Edits to a minibinder against a Leifsonia DUF3291 domain-containing protein

The site on this DUF3291 domain-containing protein from Leifsonia posed a mixed chemical problem. A strand offered backbone groups for hydrogen bonding, a neighboring helical surface combined small alanines with bulkier nonpolar side chains, and charged residues flanked both. All structures and binding effects described here were predicted by computation, and none is an experimental result.

Target sequence: MGAWHPVTNAQASEWLLRQGTLGGPYAVVRRFAFGDPNRPDVWFRVVTWAPTSEGRELIGWCRTLEAAAAAGWDFRCAEESWRHHLAAKRVDAASMARQRPPASELVRFYRAALRRRPSGSTMDRTPSGRRT

Starting binder, 82 residues: MSKRLNIMYQKLKNGLTKVDVFYFRKNKKSRDELMRILGKAELIIRKDSYKLKILKIEGSSKKIEKILKEEAKKIVKEYRAQ

In silico complex, binder last:
């Protein structure tokens, strides 16, 4: 479970992502508003969950909360696939930790496997995006 | 098992807890399915009650509606058992 509790860990601009009501959070989404306060450029940052912010890794930036939730979920699915791969290789725990790709790369590889399908949307943009 | 449910907790400025519940397709085959939310609900937890607002259900599915309602009950029970 780790040091997680929904009452004490939730914040006004932050969302803790869980897979159902089993186990603790696996990701955190935070809303940021950039630029003109009257017409802010709003983004949602998605990071992996860890007890302290130093252990958290960037997953991506999204325009909507729904897209952020989906990105977090893609990370969960990608991580599950990667763990199955390592279990089949019987790699010891320390070596497994060293071999784990960064969270954003796991998600990128997972999504690349799906990229050969038709697409109706995009969500991988940064706050310093294009003018258009 | 609630493998397809994604739960997002947020504390509101008024001290209440808001929970967003998303129902996703587990075995995605395309980019459109990657982004597709099949069900969405908003849960506000109060001291002696809770309010569930269902925001989206694909195809007006009674199954997804039931899943969201049942998950809301589980979330409230866990929240209050602290």
């Amino acid at each position: 479970m780790g040091a997680w509790h929904p009452v004490t860990n939730a914040q006004a601009s932050e969302w803790l992502l869980r897979q159902g009501t089993l186990g603790g959070p696996y990701a955190v989404v935070r809303r940021f508003a950039f630029g003109d306060p009257n017409r802010p450029d709003v983004w949602f940052r998605v990071v992996t969950w860890a007890p302290t912010s130093e252990g958290r890794e960037l997953i991506g930036w999204c325009r909507t909360l729904e897209a952020a939730a989906a990105a977090g979920w893609d990370f969960r699915c990608a991580e599950e696939s990667w763990r199955h791969h390592l279990a089949a290789k019987r790699v010891d725990a320390a070596s497994m930790a060293r071999q784990r790709p960064p969270a954003s790369e796991l998600v990128r590889f997972y999504r690349a496997a799906l990229r050969r399908r038709p697409s109706g949307s995009t969500m991988d943009r940064t706050p310093s995006g294009r003018r258009t | 098992m609630s493998k397809r449910l994604n739960i997002m907790y947020q504390k509101l400025k008024n001290g209440l807890t808001k929970v967003d519940v998303f129902y996703f397709r587990k075995n995605k085959k395309s980019r459109d399915e990657l982004m597709r939310i099949l069900g969405k609900a908003e849960l506000i937890i109060r001291k002696d009650s809770y309010k569930l607002k269902i925001l989206k259900i694909e195809g007006s599915s009674k199954k997804i509606e039931k899943i969201l309602k049942e998950e809301a009950k589980k979330i409230v029970k866990e929240y209050r058992a602290q």

Initially, binder Leu5, Ile7 and Tyr9 paired through their backbones with target Gly20, Arg18 and Leu16, while Phe22 and Phe24 of the binder's second strand lay against the target helix around Ala69. Each mutant was built on and compared with the working design, the best obtained up to that point.

The first mutant, with aspartate in place of binder Ile7, underperformed the starting design by a wide margin in silico. In the first strand, Ile7 had paired with the backbone of target Arg18 and packed against Gly20, whereas the mutant could not be placed reliably. Aspartate favors strands poorly and is costly to bury, and either property may have disturbed the pairing.

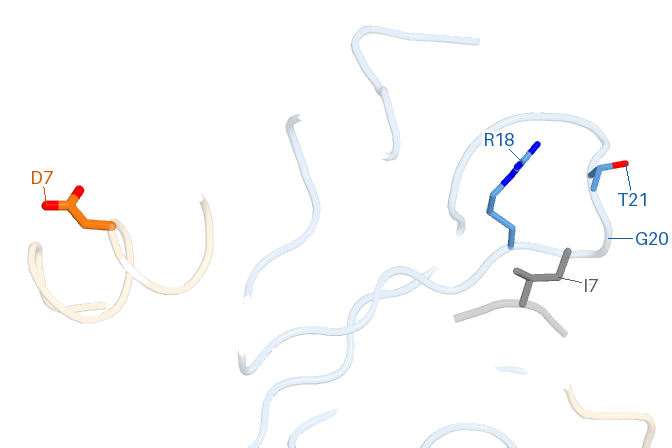
Aspartate in place of Ile7, laid onto the earlier pose near target Arg18, Gly20 and Thr21, with the old side chain gray, the new one orange and target residues blue. Here and below, any dashes link polar atoms that lie close in one sampled model; the text goes by what most predictions agree on, which may be fewer bonds.

With arginine in place of Asp32, in a binder loop, the next mutant was expected to be a stronger binder. Asp32 had hydrogen-bonded to the backbone of target Gly120, but the arginine found no lasting partner. The pose shifted, and binder Asn6, Met8 and Phe22 lost contact with target Ala69. These losses did not explain the improvement. The mutant became the working design.

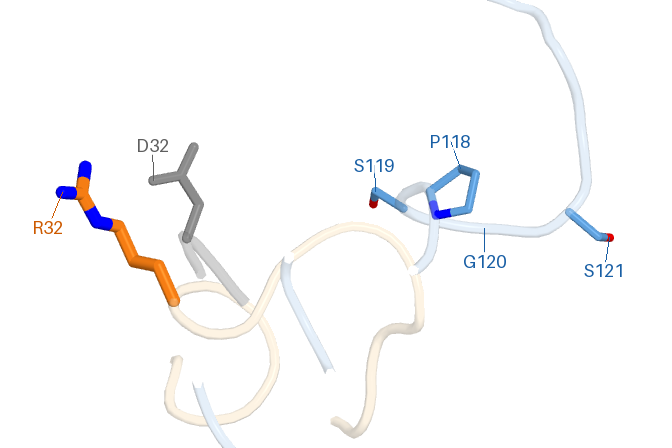
Arginine in place of Asp32, near target Pro118, Ser119, Gly120 and Ser121.

Isoleucine in place of Asn6, in the binder's first strand, underperformed in silico. The asparagine's hydrogen bond to target Tyr26 gave way to packing against Trp73, and in the shifted pose binder Gln10 lost its hydrogen bond to target Trp15. Nonpolar contact apparently did not compensate for the polar bonds, and Asn6 was retained.

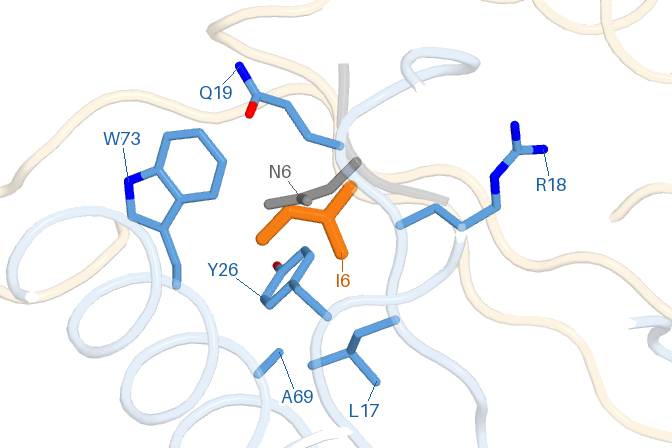
Isoleucine in place of Asn6, with target Leu17, Tyr26, Ala69 and Trp73.

A mutant carrying glutamine in place of Glu78, in the binder's helix, was expected to be a weaker binder. The glutamate had formed a salt bridge with target Arg18. Glutamine instead hydrogen-bonded to Arg18 and the backbone of Thr21 as the pose moved. Losing the charge pair probably cost more than the neutral bonds returned.

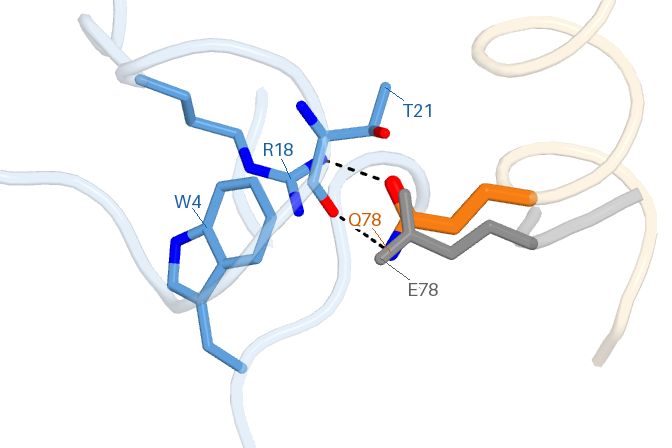
Glutamine in place of Glu78, with target Trp4, Arg18 and Thr21.

Asparagine in place of binder Leu5, together with glutamate in place of Asn6, underperformed severely in silico. Leu5, in the loop entering the first strand, had paired with the backbone of target Gly20, and Asn6 had bonded to Tyr26. The mutant had no dependable binding arrangement, and the effects of the two edits could not be separated.

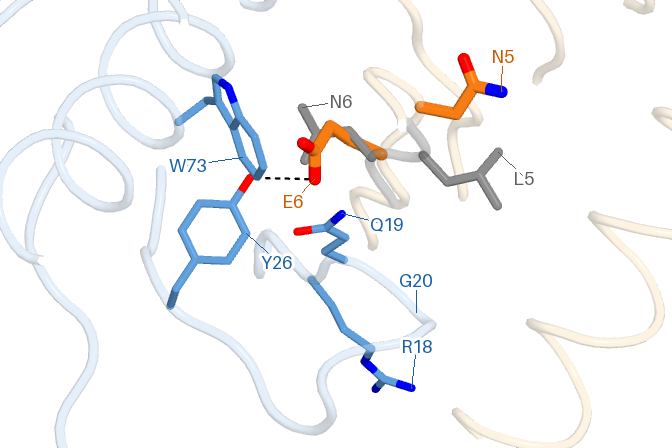
Asparagine in place of Leu5 and glutamate in place of Asn6, near target Gln19, Gly20, Tyr26 and Trp73.

Tyrosine in place of Phe22, in the binder's second strand, outperformed the working design by a wide margin in silico. Phe22 had by then no persistent target contact, and the tyrosine only grazed target Leu17, Tyr26 and Ala69. The pose shifted, however, bringing binder Phe24 against target Ala69 and Ala70, and binder Asn6 against Trp73. The added hydroxyl may have favored a closer seating on the target helix. This mutant became the working design.

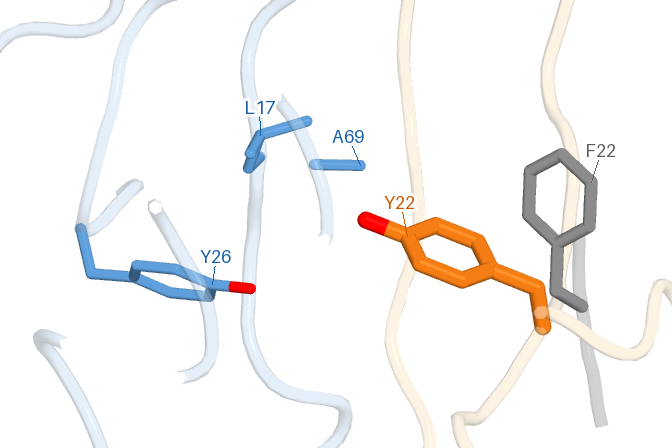
Tyrosine in place of Phe22, with target Leu17, Tyr26 and Ala69.

Arginine in place of Lys26, further along the same strand, was expected to give a much weaker binder. The lysine had lain near the like charge of target Arg117. The arginine formed a salt bridge with target Asp74 but approached Arg111. In the altered pose, binder Phe24 left target Ala70, Met35 left target Glu66, and binder Glu71 lost a salt bridge with target Arg18. The penalty may have reflected this rearrangement more than arginine itself.

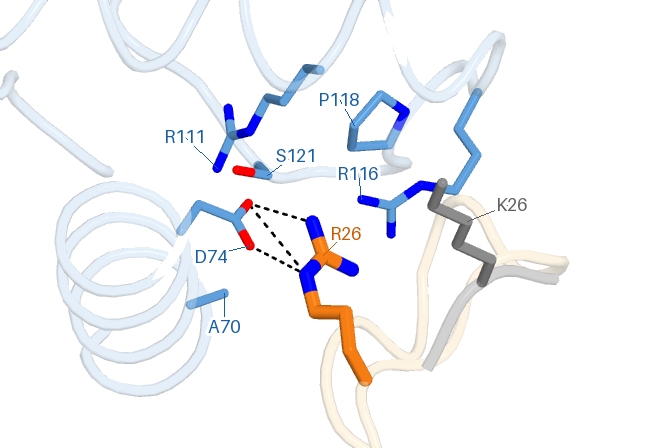
Arginine in place of Lys26, with the old binder laid onto the new pose near target Ala70, Asp74 and Arg111.

With alanine in place of binder Asn6, the mutant underperformed heavily in silico. Asn6 had been both bonding to target Tyr26 and packing on Trp73, and the prediction no longer settled on a pose. A methyl group could neither form that bond nor fill as much space, which plausibly accounted for the result.

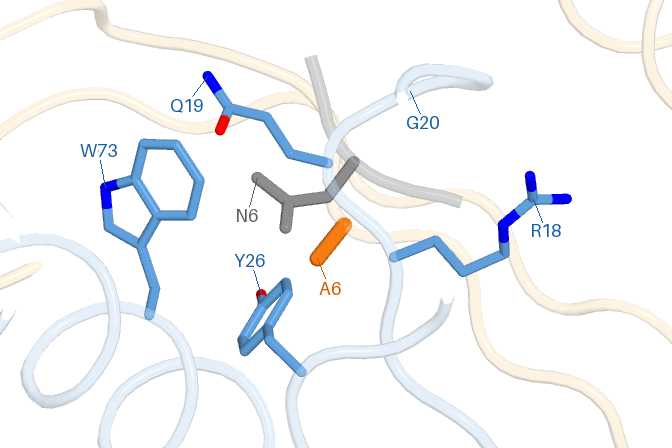
Alanine in place of Asn6, near target Gln19, Tyr26 and Trp73.

Threonine in place of Lys74, in the binder's helix, left performance essentially unchanged in silico. The lysine had sat close to the positive charge of target Arg18, which threonine only brushed. Removing the apparent repulsion brought no clear benefit, and the edit was not kept.

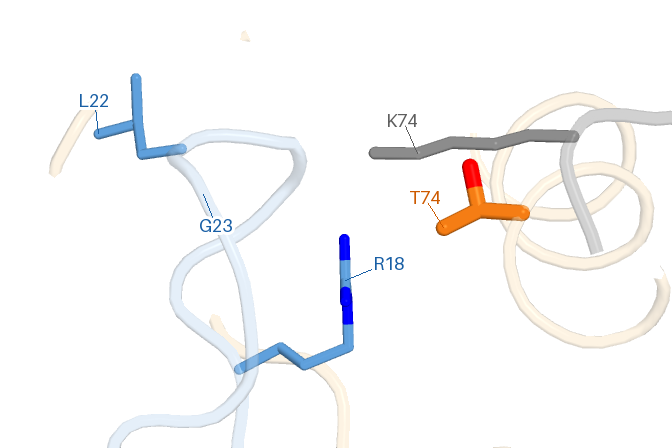
Threonine in place of Lys74, with target Arg18, Leu22 and Gly23.

A mutant with histidine in place of Lys3 and glutamate in place of Arg4, both in the binder's opening loop, was expected to be a far weaker binder. The backbone of Lys3 had hydrogen-bonded to target Gln19, and Arg4 had lightly touched Trp73. No credible pose remained. The loss of positive charge may have mattered, but neither edit was tested alone.

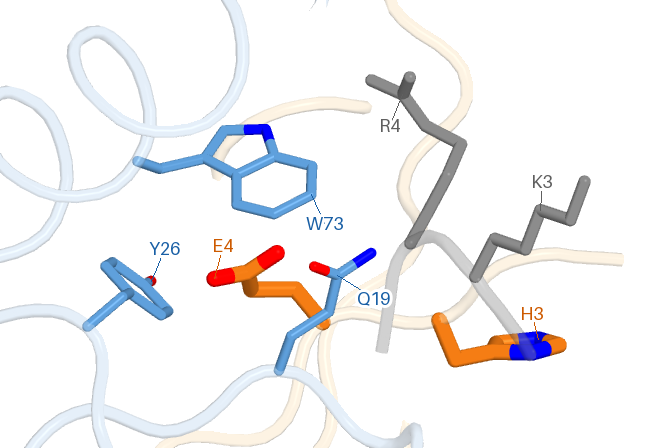
Histidine in place of Lys3 and glutamate in place of Arg4, laid onto the earlier pose near target Gln19, Tyr26 and Trp73.

Asparagine in place of Ile45, in the binder's third strand, performed about as well as the working design in silico. Neither side chain held a contact with the target, consistent with a position outside the interface. Ile45 stayed.

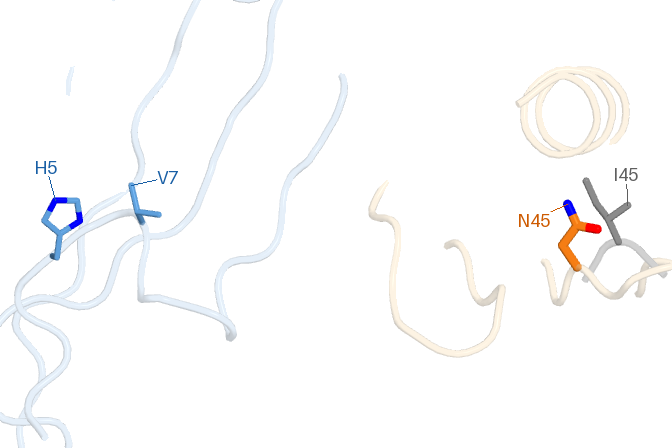
Asparagine in place of Ile45, with target His5 and Val7.

Threonine in place of binder Asn6, combined with histidine in place of Met35 in the third strand, underperformed in silico. Threonine kept the hydrogen bond to target Tyr26 but packed on Leu17 rather than Trp73. Met35 had contacted target Glu66, whereas histidine bonded to Asp74 and packed on Tyr110. Binder Phe24 also left target Ala69 as the pose shifted. Preserving the Tyr26 bond was thus insufficient here, although either edit could have been responsible.

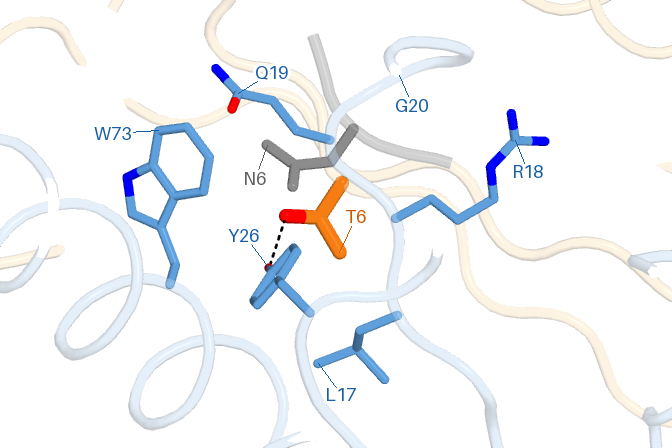
Threonine in place of Asn6, with target Leu17, Tyr26 and Trp73.

With valine in place of Leu34, also in the binder's third strand, expected binding was about the same. Both side chains made only glancing contact with target Glu66, so shortening this one probably removed little. The working design was unchanged.

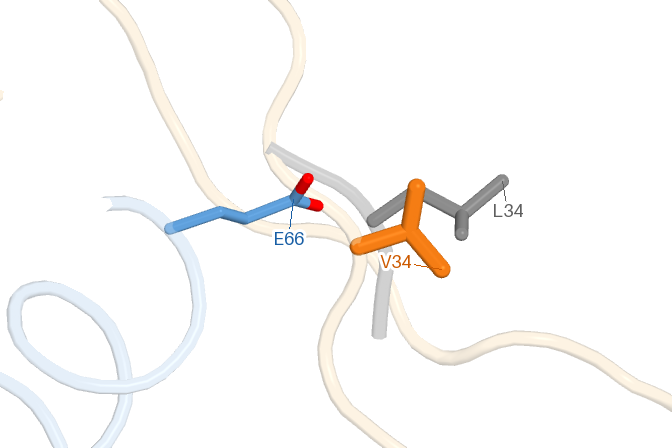
Valine in place of Leu34, beside target Glu66.

Leucine in place of Arg31, in a binder loop, together with tyrosine in place of Lys74, roughly matched the working design in silico. Position 31 lost its backbone hydrogen bond to target Ser119, while the tyrosine replaced a like-charge approach to target Arg18 with packing. The pose shifted, and binder Lys3 lost its bond to target Gln19. The changes may have been minor or may have offset one another, and neither edit was kept.

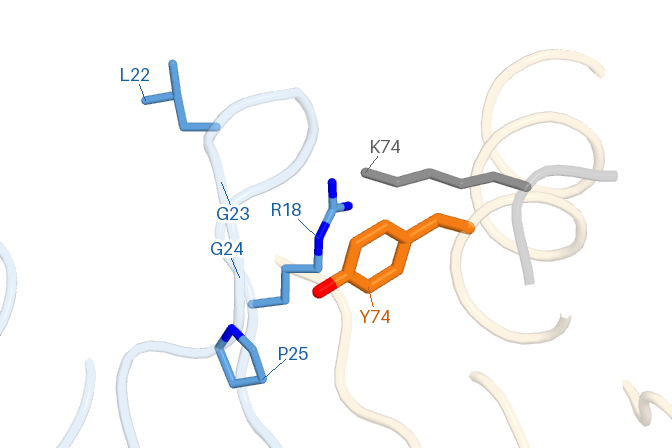
Tyrosine in place of Lys74, with target Arg18, Leu22 and Pro25.

Tyrosine in place of Ser2, in the binder's opening loop, was expected to produce a much weaker binder. Serine had made no regular contact, and tyrosine merely skimmed target Gln19. The pose moved, and binder Phe24 came off target Ala69. The bulky ring may have disturbed the seating, although the local contacts did not explain so large an effect.

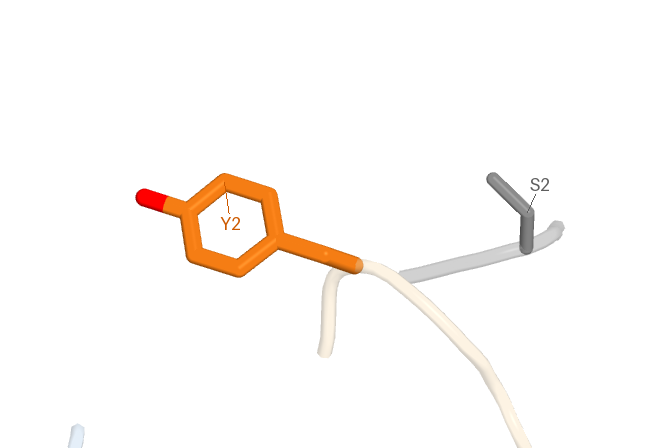
Tyrosine in place of Ser2, with the old binder laid onto the new pose and no target residue close enough to be drawn.

Alanine in place of Glu71 and aspartate in place of Glu78, both in the binder's helix, together outperformed the working design in silico. In that design Glu71 had held the salt bridge with target Arg18, and Glu78 no longer had a steady partner. In the mutant, Asp78 took over the bridge, Ala71 lightly touched target Thr21, and the shifted pose let binder Lys74 pack on Thr21. Relocating the charge pair may have seated the helix better, but neither edit could be credited alone. Both were carried forward.

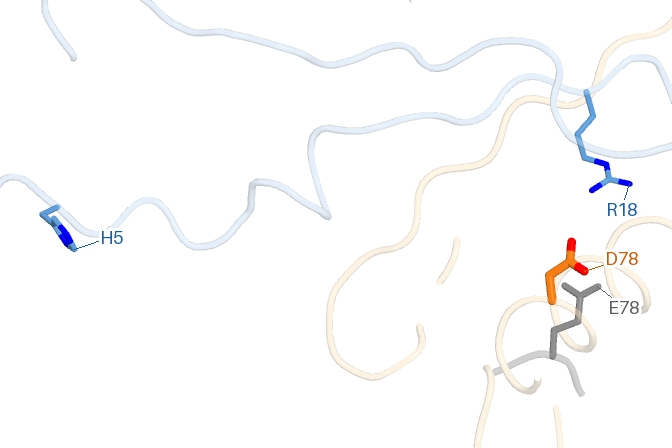
Aspartate in place of Glu78, with target His5 and Arg18.

Arginine in place of binder Lys26, made on this new working design, left expected binding about level. The lysine had no stable contact here, and the arginine packed on target Leu114. The earlier large penalty did not recur, suggesting that it had depended on the surrounding sequence and pose. Lys26 was retained.

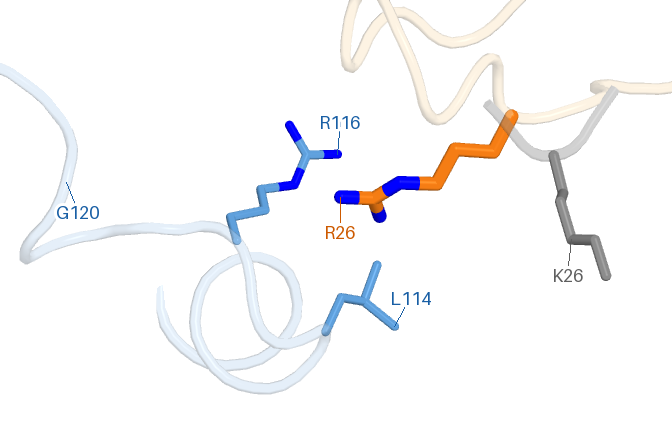
Arginine in place of Lys26, with target Leu114, Arg116 and Gly120.

Aspartate in place of binder Asn6, with histidine in place of Lys26, underperformed sharply in silico. Asn6 had engaged target Tyr26 and Trp73, Lys26 had lacked a steady partner, and the mutant could not be positioned with confidence. Aspartate resembles asparagine in shape but substitutes a negative charge for its hydrogen-bond donor. That was the likelier cause, although a contribution from the histidine was not excluded.

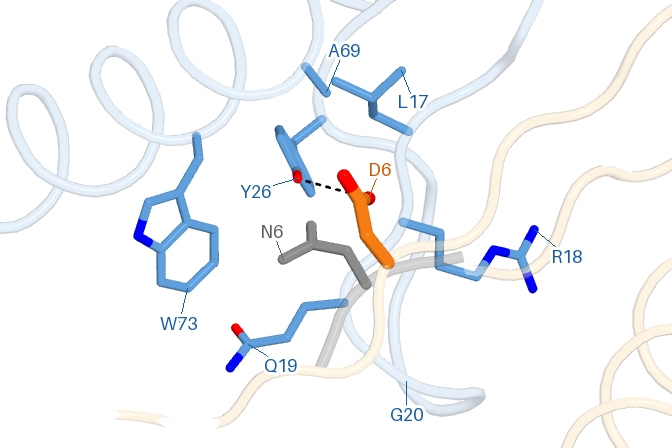
Aspartate in place of Asn6, with target Leu17, Tyr26, Ala69 and Trp73.

The best design overall carried arginine in place of Asp32, tyrosine in place of Phe22, alanine in place of Glu71 and aspartate in place of Glu78. It had a confidently predicted interface and was expected to be a far stronger binder than the starting design.

Final binder sequence: MSKRLNIMYQKLKNGLTKVDVYYFRKNKKSRRELMRILGKAELIIRKDSYKLKILKIEGSSKKIEKILKEAAKKIVKDYRAQ

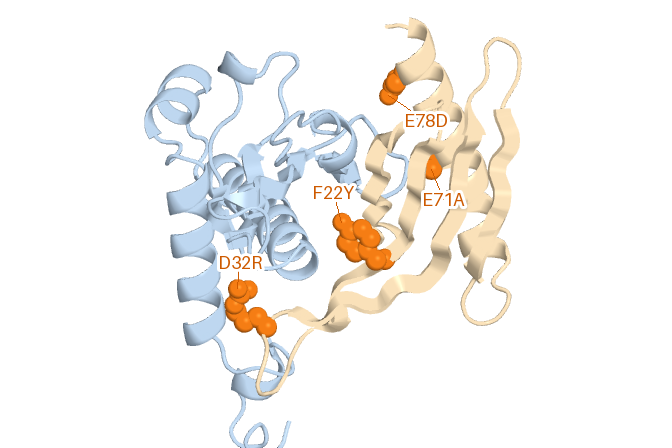
The whole final complex, with the target pale blue, the binder pale orange and side chains that differ from the start shown as orange spheres.

For this target, the predictions favored a strand in which binder Leu5, Ile7 and Tyr9 paired with the backbone of target Gly20, Arg18 and Leu16. Position 7 suited a nonpolar, strand-forming side chain, and Met8 and Gln10 supplied packing and a hydrogen bond around target Trp15. Position 6 favored asparagine, a neutral amide that bonded to target Tyr26 while resting on Trp73. Every mutant that replaced it underperformed, although only isoleucine and alanine were tested alone. Over target Ala69, Ala70 and Trp73, the predictions favored aromatic rings, with tyrosine at binder position 22 beside Phe24. Target Arg18 was best served by an acidic partner on the binder's helix, finally Asp78 in combination with Ala71. Arginine was preferred to aspartate at position 32 for reasons the contacts did not reveal, while positions 34, 45 and 74 tolerated the edits tried.

The predictions argued against aspartate at position 7, a bulky ring at position 2, neutralizing the acid paired with target Arg18 without supplying another, and the paired edits that put glutamate into or just before the first strand. They also disfavored gaining a peripheral contact at the expense of binder Phe24's packing on the target helix.